The target was a bacterial DUF2241 domain-containing protein.

Target sequence: MPGETDLARMLATLDVVQRPGRFAFVTGEWPTLAADAAATIHEDEGPTYVVTTEQADAAGAPVDFEAAWLTLTVHSALEAVGLTAAFSAVLGEAGIPCNVLAGYHHDHLLVPADRADEAVSVLRSLAG

Starting minibinder sequence: GLNPSPSAYAVVPFLKELFKSYYKEGRVEEFLKIFERILKIFKKPDSVEFMKEEIEKIMKEYQ

Predicted structure:
Amino acid sequence: MPGETDLARMLATLDVVQRPGRFAFVTGEWPTLAADAAATIHEDEGPTYVVTTEQADAAGAPVDFEAAWLTLTVHSALEAVGLTAAFSAVLGEAGIPCNVLAGYHHDHLLVPADRADEAVSVLRSLAG
Amino acid sequence: GLNPSPSAYAVVPFLKELFKSYYKEGRVEEFLKIFERILKIFKKPDSVEFMKEEIEKIMKEYQ
């Protein structure tokens, strides 16, 4: 299991990569989105698709919230101390809303598109 | 007592594990620099004081 040494090394090598484009969370029957969504969550009310705003517009799906997609370069530690949970809490204290997507390889943080540069700066200030 | 923000409560467990990781490698000064940067994000006095108290407790335990 990763030890305390691994956490310091993970933080020292941590970076944030912004995926190109803006993203939206949409729900409903959107056949063209199901195949190409960057993320899908199956919920009792129906599916949630995370797609680019261009994909949502082309499908006619309403966009209420535009997000920037930030990826933490360290590999996911789903059973660990919750590095991403701590990072999202720090963003919250800075007044930046954050939606976490836990990937098999990396964690992702979706933040308001207008706050992307600030969010990246905050996250990078946490790197050692 | 103190009335820290929910974020302060959420970050403390991570900070404690981070401290242990740096302590094991003899790099506590680097941890303190990171801790200072995080504290600057938390401008509410109760949050800052709470986080400092919690980190001081674990630092005393490790000497």
């Amino acid at each position: 299991m990763p030890g305390e040494t691994d956490l310091a090394r993970m933080l020292a090598t941590l970076d944030v990569v912004q995926r190109p484009g803006r993203f939206a969370f949409v729900t409903g029957e959107w056949p063209t989105l199901a195949a190409d969504a960057a993320a899908t969550i199956h919920e009792d009310e129906g599916p949630t698709y995370v797609v680019t705003t261009e994909q949502a517009d082309a499908a006619g799906a309403p966009v209420d919230f535009e997000a920037a997609w930030l990826t933490l370069t360290v590999h996911s530690a789903l059973e660990a101390v919750g590095l991403t949970a701590a990072f999202s809490a720090v963003l919250g204290e800075a007044g930046i809303p954050c939606n976490v997507l836990a990937g098999y390889h990396h964690d992702h943080l979706l933040v308001p598109a207008d706050r992307a540069d600030e969010a990246v700066s905050v996250l990078r200030s946490l790197a050692g | 007592g103190l009335n820290p923000s929910p974020s302060a409560y959420a970050v403390v467990p991570f900070l404690k594990e981070l401290f242990k990781s740096y302590y094991k490698e003899g790099r506590v000064e680097e941890f303190l620099k990171i801790f200072e940067r995080i504290l600057k994000i938390f401008k509410k006095p109760d949050s800052v004081e709470f986080m400092k108290e919690e980190i001081e407790k674990i630092m005393k335990e490790y000497q």

All structures and effects on binding described here were computed rather than measured.

## Round 1: S21→E

S21, in the binder's first helix, hydrogen-bonded to the backbone of target E4, T5 and A8. The substitution S21→E loosened the binder's predicted grip and was discarded. Glutamate bonded to the backbone of target L7 and A8, but no longer to E4 or T5. A longer, negatively charged side chain probably fitted this acidic stretch less well than a compact hydroxyl.

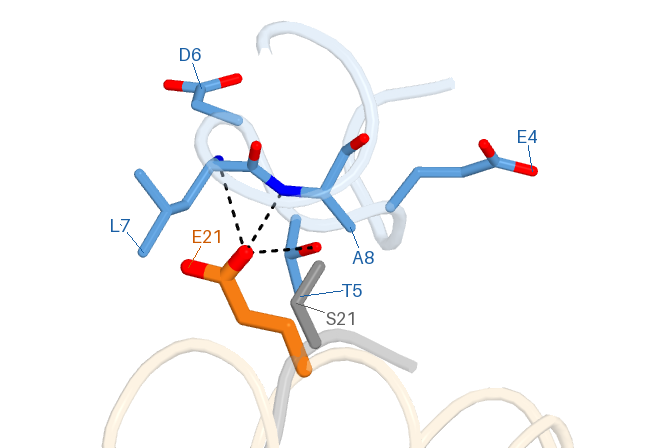
S21→E is shown beside target residues E4 to A8, with the old side chain in gray, the new one in orange and the target's residues in blue. Dashes in these pictures mark polar contacts in a single prediction; some don't hold up in repeat predictions, and the text doesn't count them.

## Round 2: F14→L/K24→L/I38→L

In the binder's first helix, F14 lay against target L7, L83 and A86, while K24 grazed target E4. I38, in the second helix, met target L126. Changing all three to leucine severely hurt predicted binding, and the parent sequence was retained. The variant could not be placed reliably on the target. Shrinking F14 or reshaping I38 may have spoiled the hydrophobic fit, but no single substitution could be blamed.

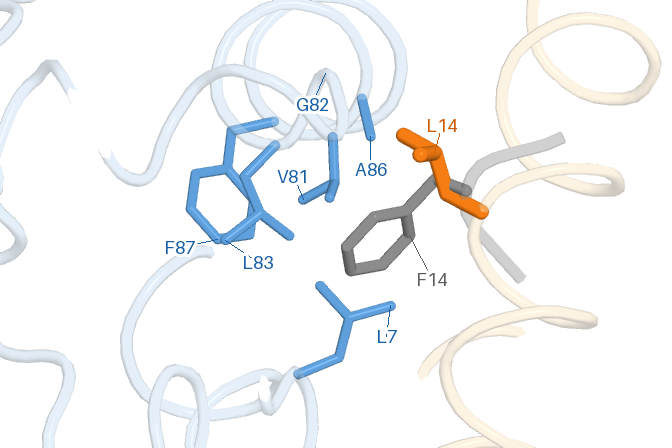
F14→L is shown with target L7, V81, G82, L83, A86 and F87.

## Round 3: E53→K

E53, in the binder's third helix, had no lasting contact with the target. The predicted affinity of the E53→K variant came out about even with that of the parent sequence, which stayed in place. Lysine made no lasting contact either, so the charge reversal was presumably too remote to matter.

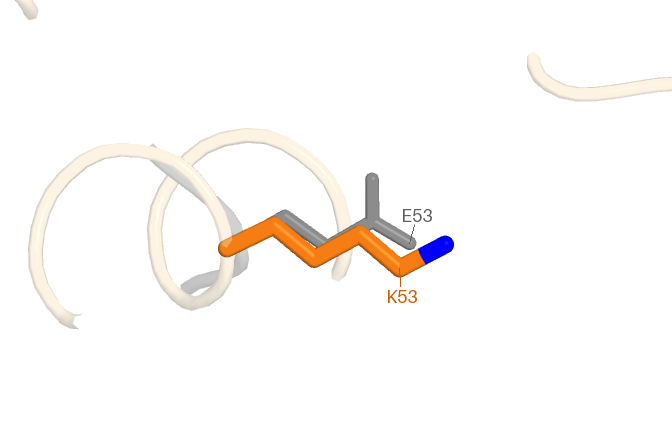
E53→K is shown with no target residue near enough to be drawn.

## Round 4: F14→W

Binder F14, resting on target L7, L83 and A86, was enlarged to tryptophan. As a result, predicted affinity was essentially neither gained nor lost, and F14 was kept. Tryptophan reached target L11, G82, L83, A86 and F87, and binder V11 came against target A86. This largely nonpolar patch apparently accepted either aromatic side chain, but wider contact brought no advantage.

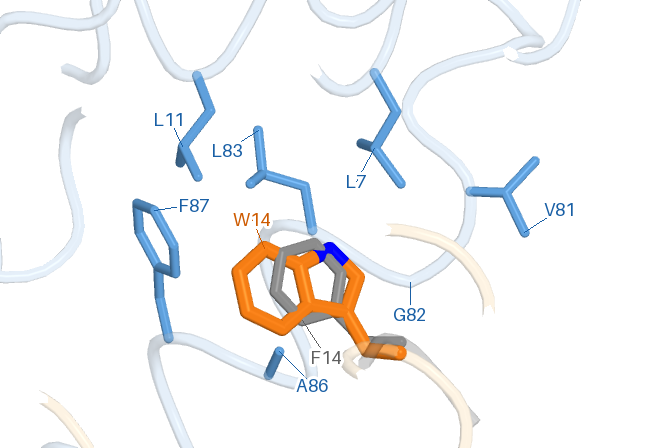
F14→W is shown with target L7, L11, V81, G82, L83, A86 and F87.

## Round 5: E17→Q

E17, in the binder's first helix, touched target V81 and lay near the like charge of target E4. Substituting glutamine left the modelled grip about as it was, and the change was not adopted. Q17 only brushed target L7. Either the repulsion had been minor, or its relief was offset by losing the contact with V81.

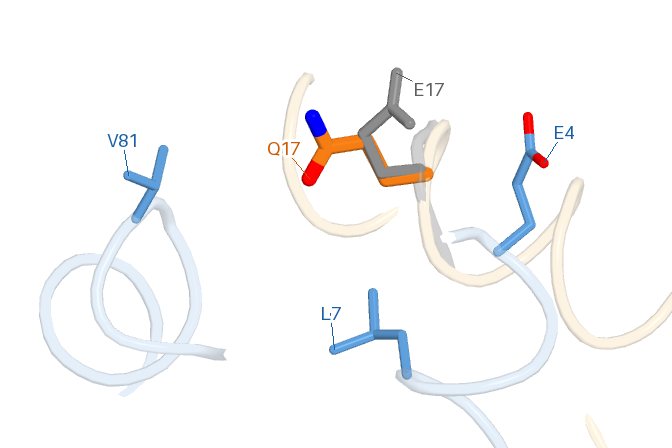
E17→Q is shown with target E4, L7 and V81.

## Round 6: S21→L

Binder S21, with its hydrogen bonds to the backbone of target E4, T5 and A8, was replaced by leucine. The change hurt predicted binding and was dropped. L21 leaned on target L7 but formed no hydrogen bonds, and binder L18 lost contact with target L7 and L11. Together with round 1, this suggested that the position needed a side chain both small and polar, able to approach the backbone closely.

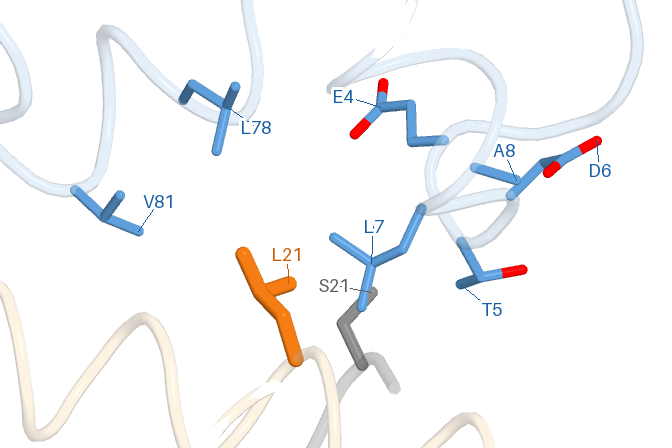
S21→L is shown with target residues E4 to A8, L78 and V81.

## Round 7: Y22→F

Y22, in the binder's first helix, rested against target A8. Set against the parent sequence, the Y22→F variant came out roughly level in predicted affinity and was not retained. Phenylalanine kept the A8 contact, suggesting that the hydroxyl was dispensable. Binder I34 lost its contacts with target L11 and G128 at no evident cost.

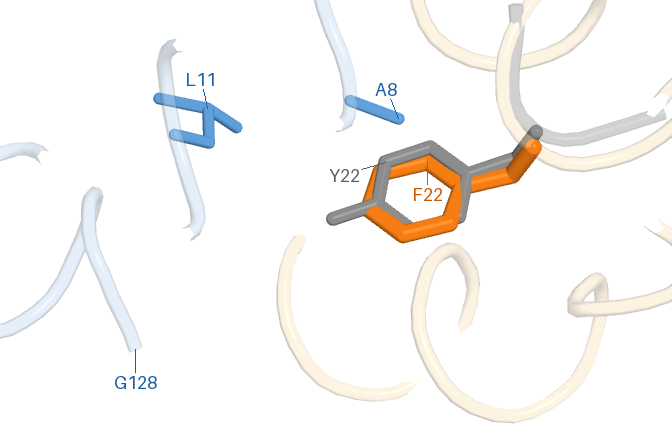
Y22→F is shown with target A8, L11 and G128.

## Round 8: S7→N

S7, in the binder's first helix, touched target A89 and E93 and hydrogen-bonded to the backbone of A89. As a result of S7→N, predicted affinity was gained, and the variant became the parent sequence. Asparagine still touched both residues but now hydrogen-bonded to E93. Its amide, which extends farther than a serine hydroxyl, was probably a well-placed donor for this acidic residue.

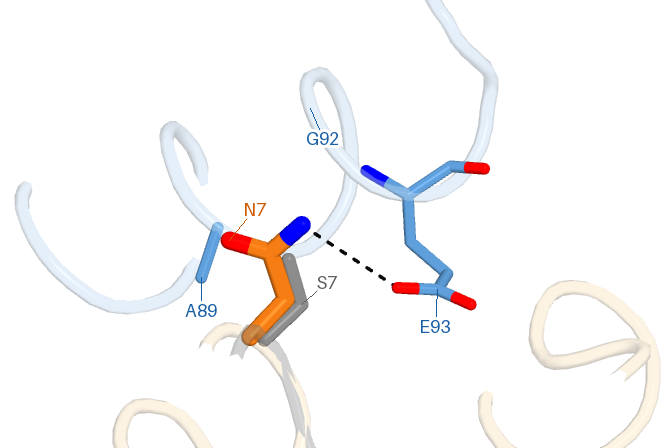
S7→N is shown with target A89, G92 and E93.

## Round 9: N7→Y/E17→V/F42→Y

Binder N7 hydrogen-bonded to target E93, E17 now only skimmed target L7, and F42, in a loop, lay against E93. Altering these to tyrosine, valine and tyrosine, respectively, loosened the predicted grip, so the parent sequence stood. Y7 covered target A89, G92 and E93 without the hydrogen bond, V17 made only slight contacts, and Y42 remained against E93. The missing bond was a plausible cause, although the three substitutions were not separated.

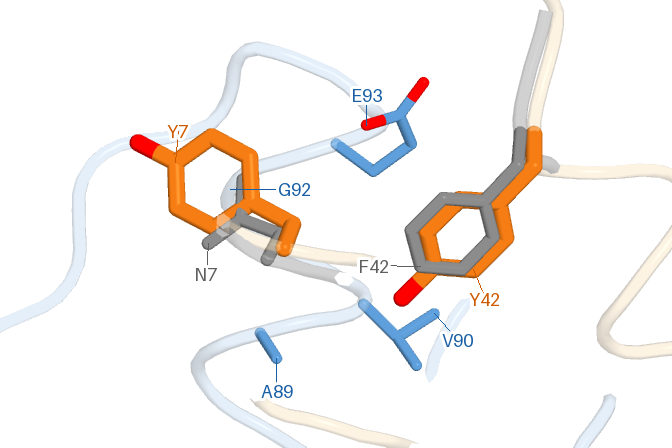
N7→Y and F42→Y are shown with target A89, V90, G92 and E93.

## Round 10: S47→E

S47, in the binder's third helix, made no persistent contact with the target. The S47→E change was detrimental to predicted binding and was set aside. The new carboxylate lay close to target E93, making repulsion the likely explanation. A position outside the contact surface could thus matter once given a longer, charged side chain.

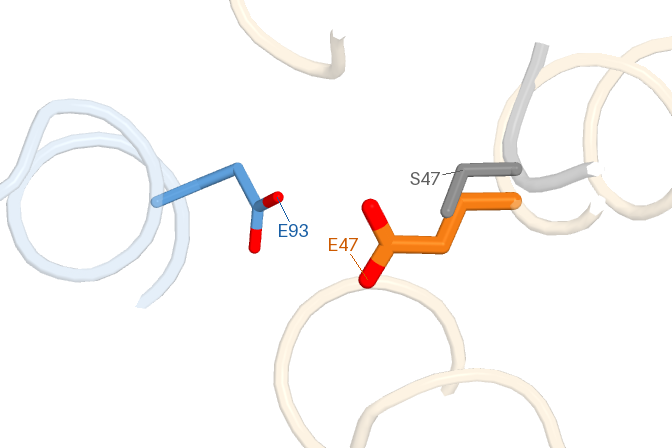
S47→E is shown with target E93.

## Round 11: S5→D/I34→T/I41→V

Binder S5, in a loop, hydrogen-bonded to target E93. In the binder's second helix, I34 touched target L11 and G128, and I41 sat against target V90, E93 and A94. The S5→D/I34→T/I41→V variant came out behind the parent sequence in predicted affinity and was abandoned. D5 replaced a hydrogen bond with a like charge beside E93, T34 scarcely reached target L11 and L126, and V41 kept the same partners. Repulsion and reduced nonpolar contact could both have contributed.

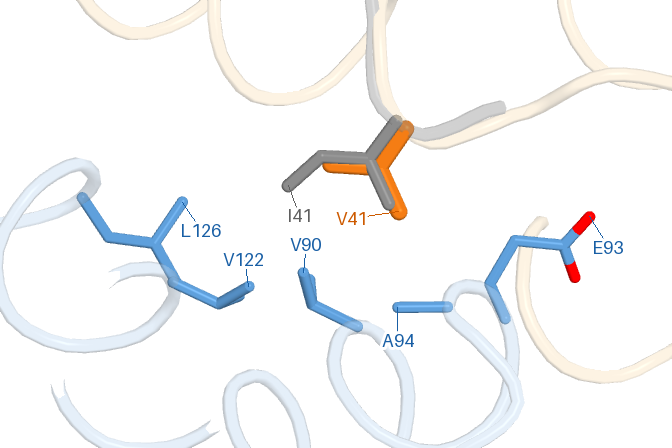
I41→V is shown with target V90, E93, A94, V122 and L126.

## Round 12: Y22→F

Binder Y22, still against target A8, was again changed to phenylalanine, now in the presence of N7. Predicted affinity was neither appreciably gained nor lost, and tyrosine stayed. F22 preserved the A8 contact, and binder R37 came against target S125. As in round 7, the ring alone seemed sufficient.

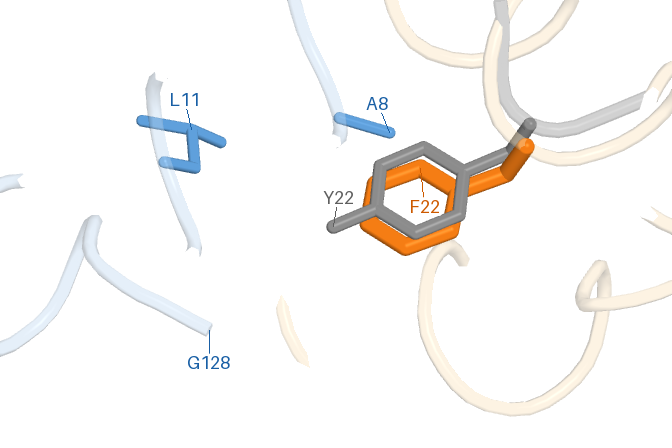
Y22→F is shown with target A8, L11 and G128.

## Round 13: N7→S/Y22→F/I58→L

Binder N7 bonded to target E93, Y22 touched target A8, and I58, in the third helix, had no regular target partner. The binder was altered by N7→S/Y22→F/I58→L. Its predicted grip was thereby weakened, and the variant was rejected. S7 returned to bonding with the backbone of target A89, F22 kept A8, and L58 stayed off the interface. Because Y22→F alone had been neutral, undoing round 8 was the likeliest cause, although an effect of I58→L could not be excluded.

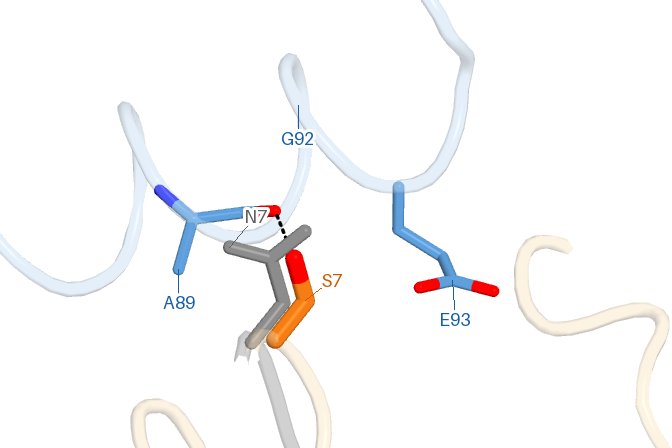
N7→S is shown with target A89, G92 and E93.

## Round 14: L18→I

L18, in the binder's first helix, nestled against target L7 and L11. The L18→I change helped predicted binding and was carried forward. Isoleucine kept only the L7 contact, but its neighbours shifted. Binder S21 gained a hydrogen bond to the backbone of target L7, and binder F14 traded target L7 for V81, while binder I34 lost target L11. The differently branched side chain may have let the helix seat more favorably.

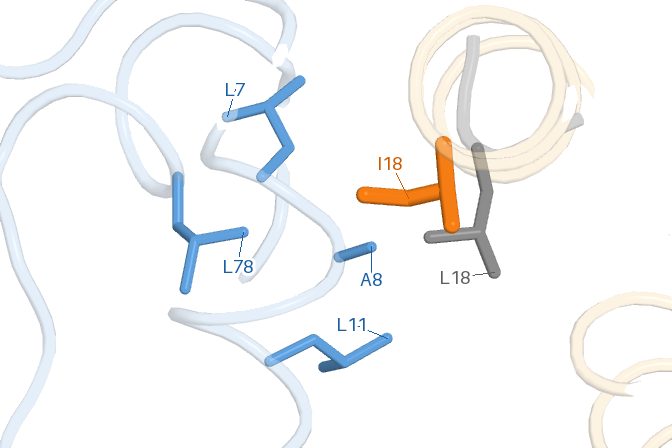
L18→I is shown with target L7, A8, L11 and L78.

## Round 15: K43→Q

K43, in a binder loop, made glancing contact with target E93. The computed affinity of the K43→Q variant was about equal to that of the parent sequence, which was kept. Glutamine made the same faint contact, suggesting that the lysine's charge had contributed little.

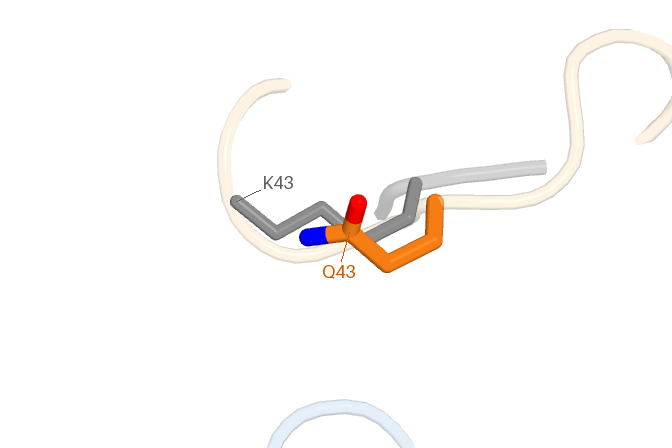
K43→Q is shown with no target residue within drawing range.

## Round 16: F19→Y/K24→A/R37→T

In the binder's first helix, F19 had no stable target contact and K24 touched target T5. R37, in the second helix, lay against target S125 and hydrogen-bonded to the backbone of S125 and A127. With F19→Y/K24→A/R37→T, predicted affinity was gained, and all three substitutions entered the parent sequence.

Neither Y19 nor A24 engaged the target, and T37 only grazed target S125 and L126. Binder I38 gained target V90, while binder I18 lost target L7. These contacts did not readily explain the improvement, and no one substitution could be credited.

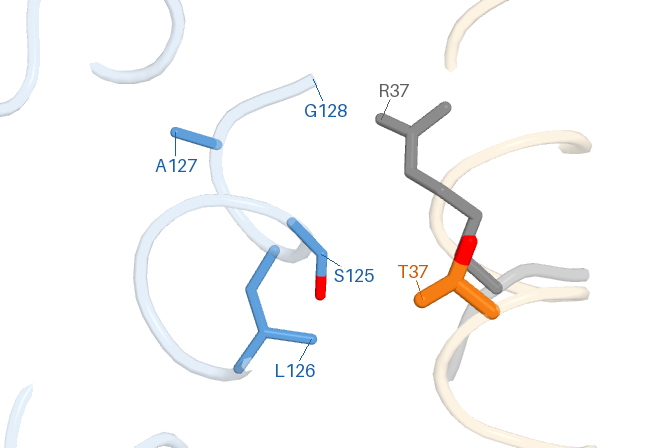
R37→T is shown with target S125, L126, A127 and G128.

## Round 17: I34→Q

Binder I34, which now touched only target G128, was replaced by glutamine. The predicted grip slackened, and isoleucine was retained. Q34 hydrogen-bonded to the backbone of target L126, but binder I38 lost its contact with target V90. As with threonine in round 11, a polar side chain may have been a poor substitute at the edge of this hydrophobic surface.

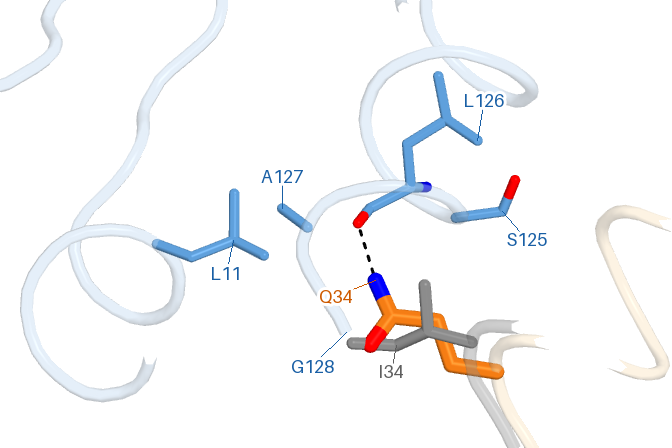
I34→Q is shown with target L11, S125, L126, A127 and G128.

## Round 18: E25→W

E25, in the binder's first helix, lay near the like charge of target D6. The E25→W change greatly hurt predicted binding and was not kept. Tryptophan pressed against target A8 and R9, and binder E17 and I18 gained contacts, but binder F14 lost target V81, G82 and F87. The bulky ring probably shifted the helix and partly unseated F14, outweighing any relief of repulsion.

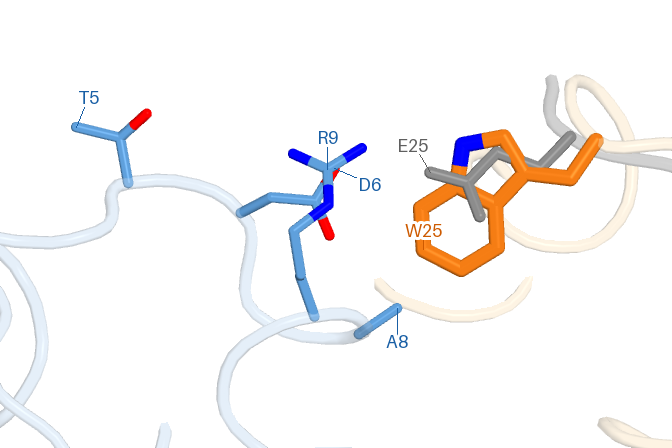
E25→W is shown with target T5, D6, A8 and R9.

## The resulting design

The best design was that of round 16, carrying S7→N/L18→I/F19→Y/K24→A/R37→T. It was predicted to bind far better than the starting sequence, and its interface was modelled with confidence.

Final sequence: GLNPSPNAYAVVPFLKEIYKSYYAEGRVEEFLKIFETILKIFKKPDSVEFMKEEIEKIMKEYQ

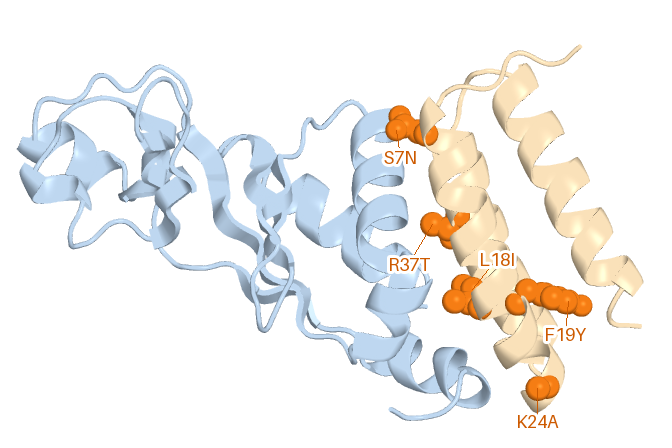
The final complex is shown with the target in pale blue, the binder in pale orange and the side chains that differ from the start as orange spheres.

The predictions favored a hydrophobic center with well-placed polar groups on either side. An aromatic residue at binder position 14 covered target L11, V81, G82, L83, A86 and F87, while binder I38 and I41 together covered target V90, A94 and L126. Isoleucine was preferred to leucine at binder position 18 and to glutamine at 34, and either tyrosine or phenylalanine served at 22. On one flank, the small serine at binder position 21 bonded to the backbone of target T5, L7 and A8. On the other, the neutral donors S5 and N7 of the binder engaged target E93.

The predictions disfavored added negative charge near target E93, larger side chains at binder position 21, and tryptophan at 25. Additional contacts or the removal of a like charge did not guarantee a gain. The designs predicted to bind best kept the aromatic residue seated and the hydrogen bonds on both flanks intact.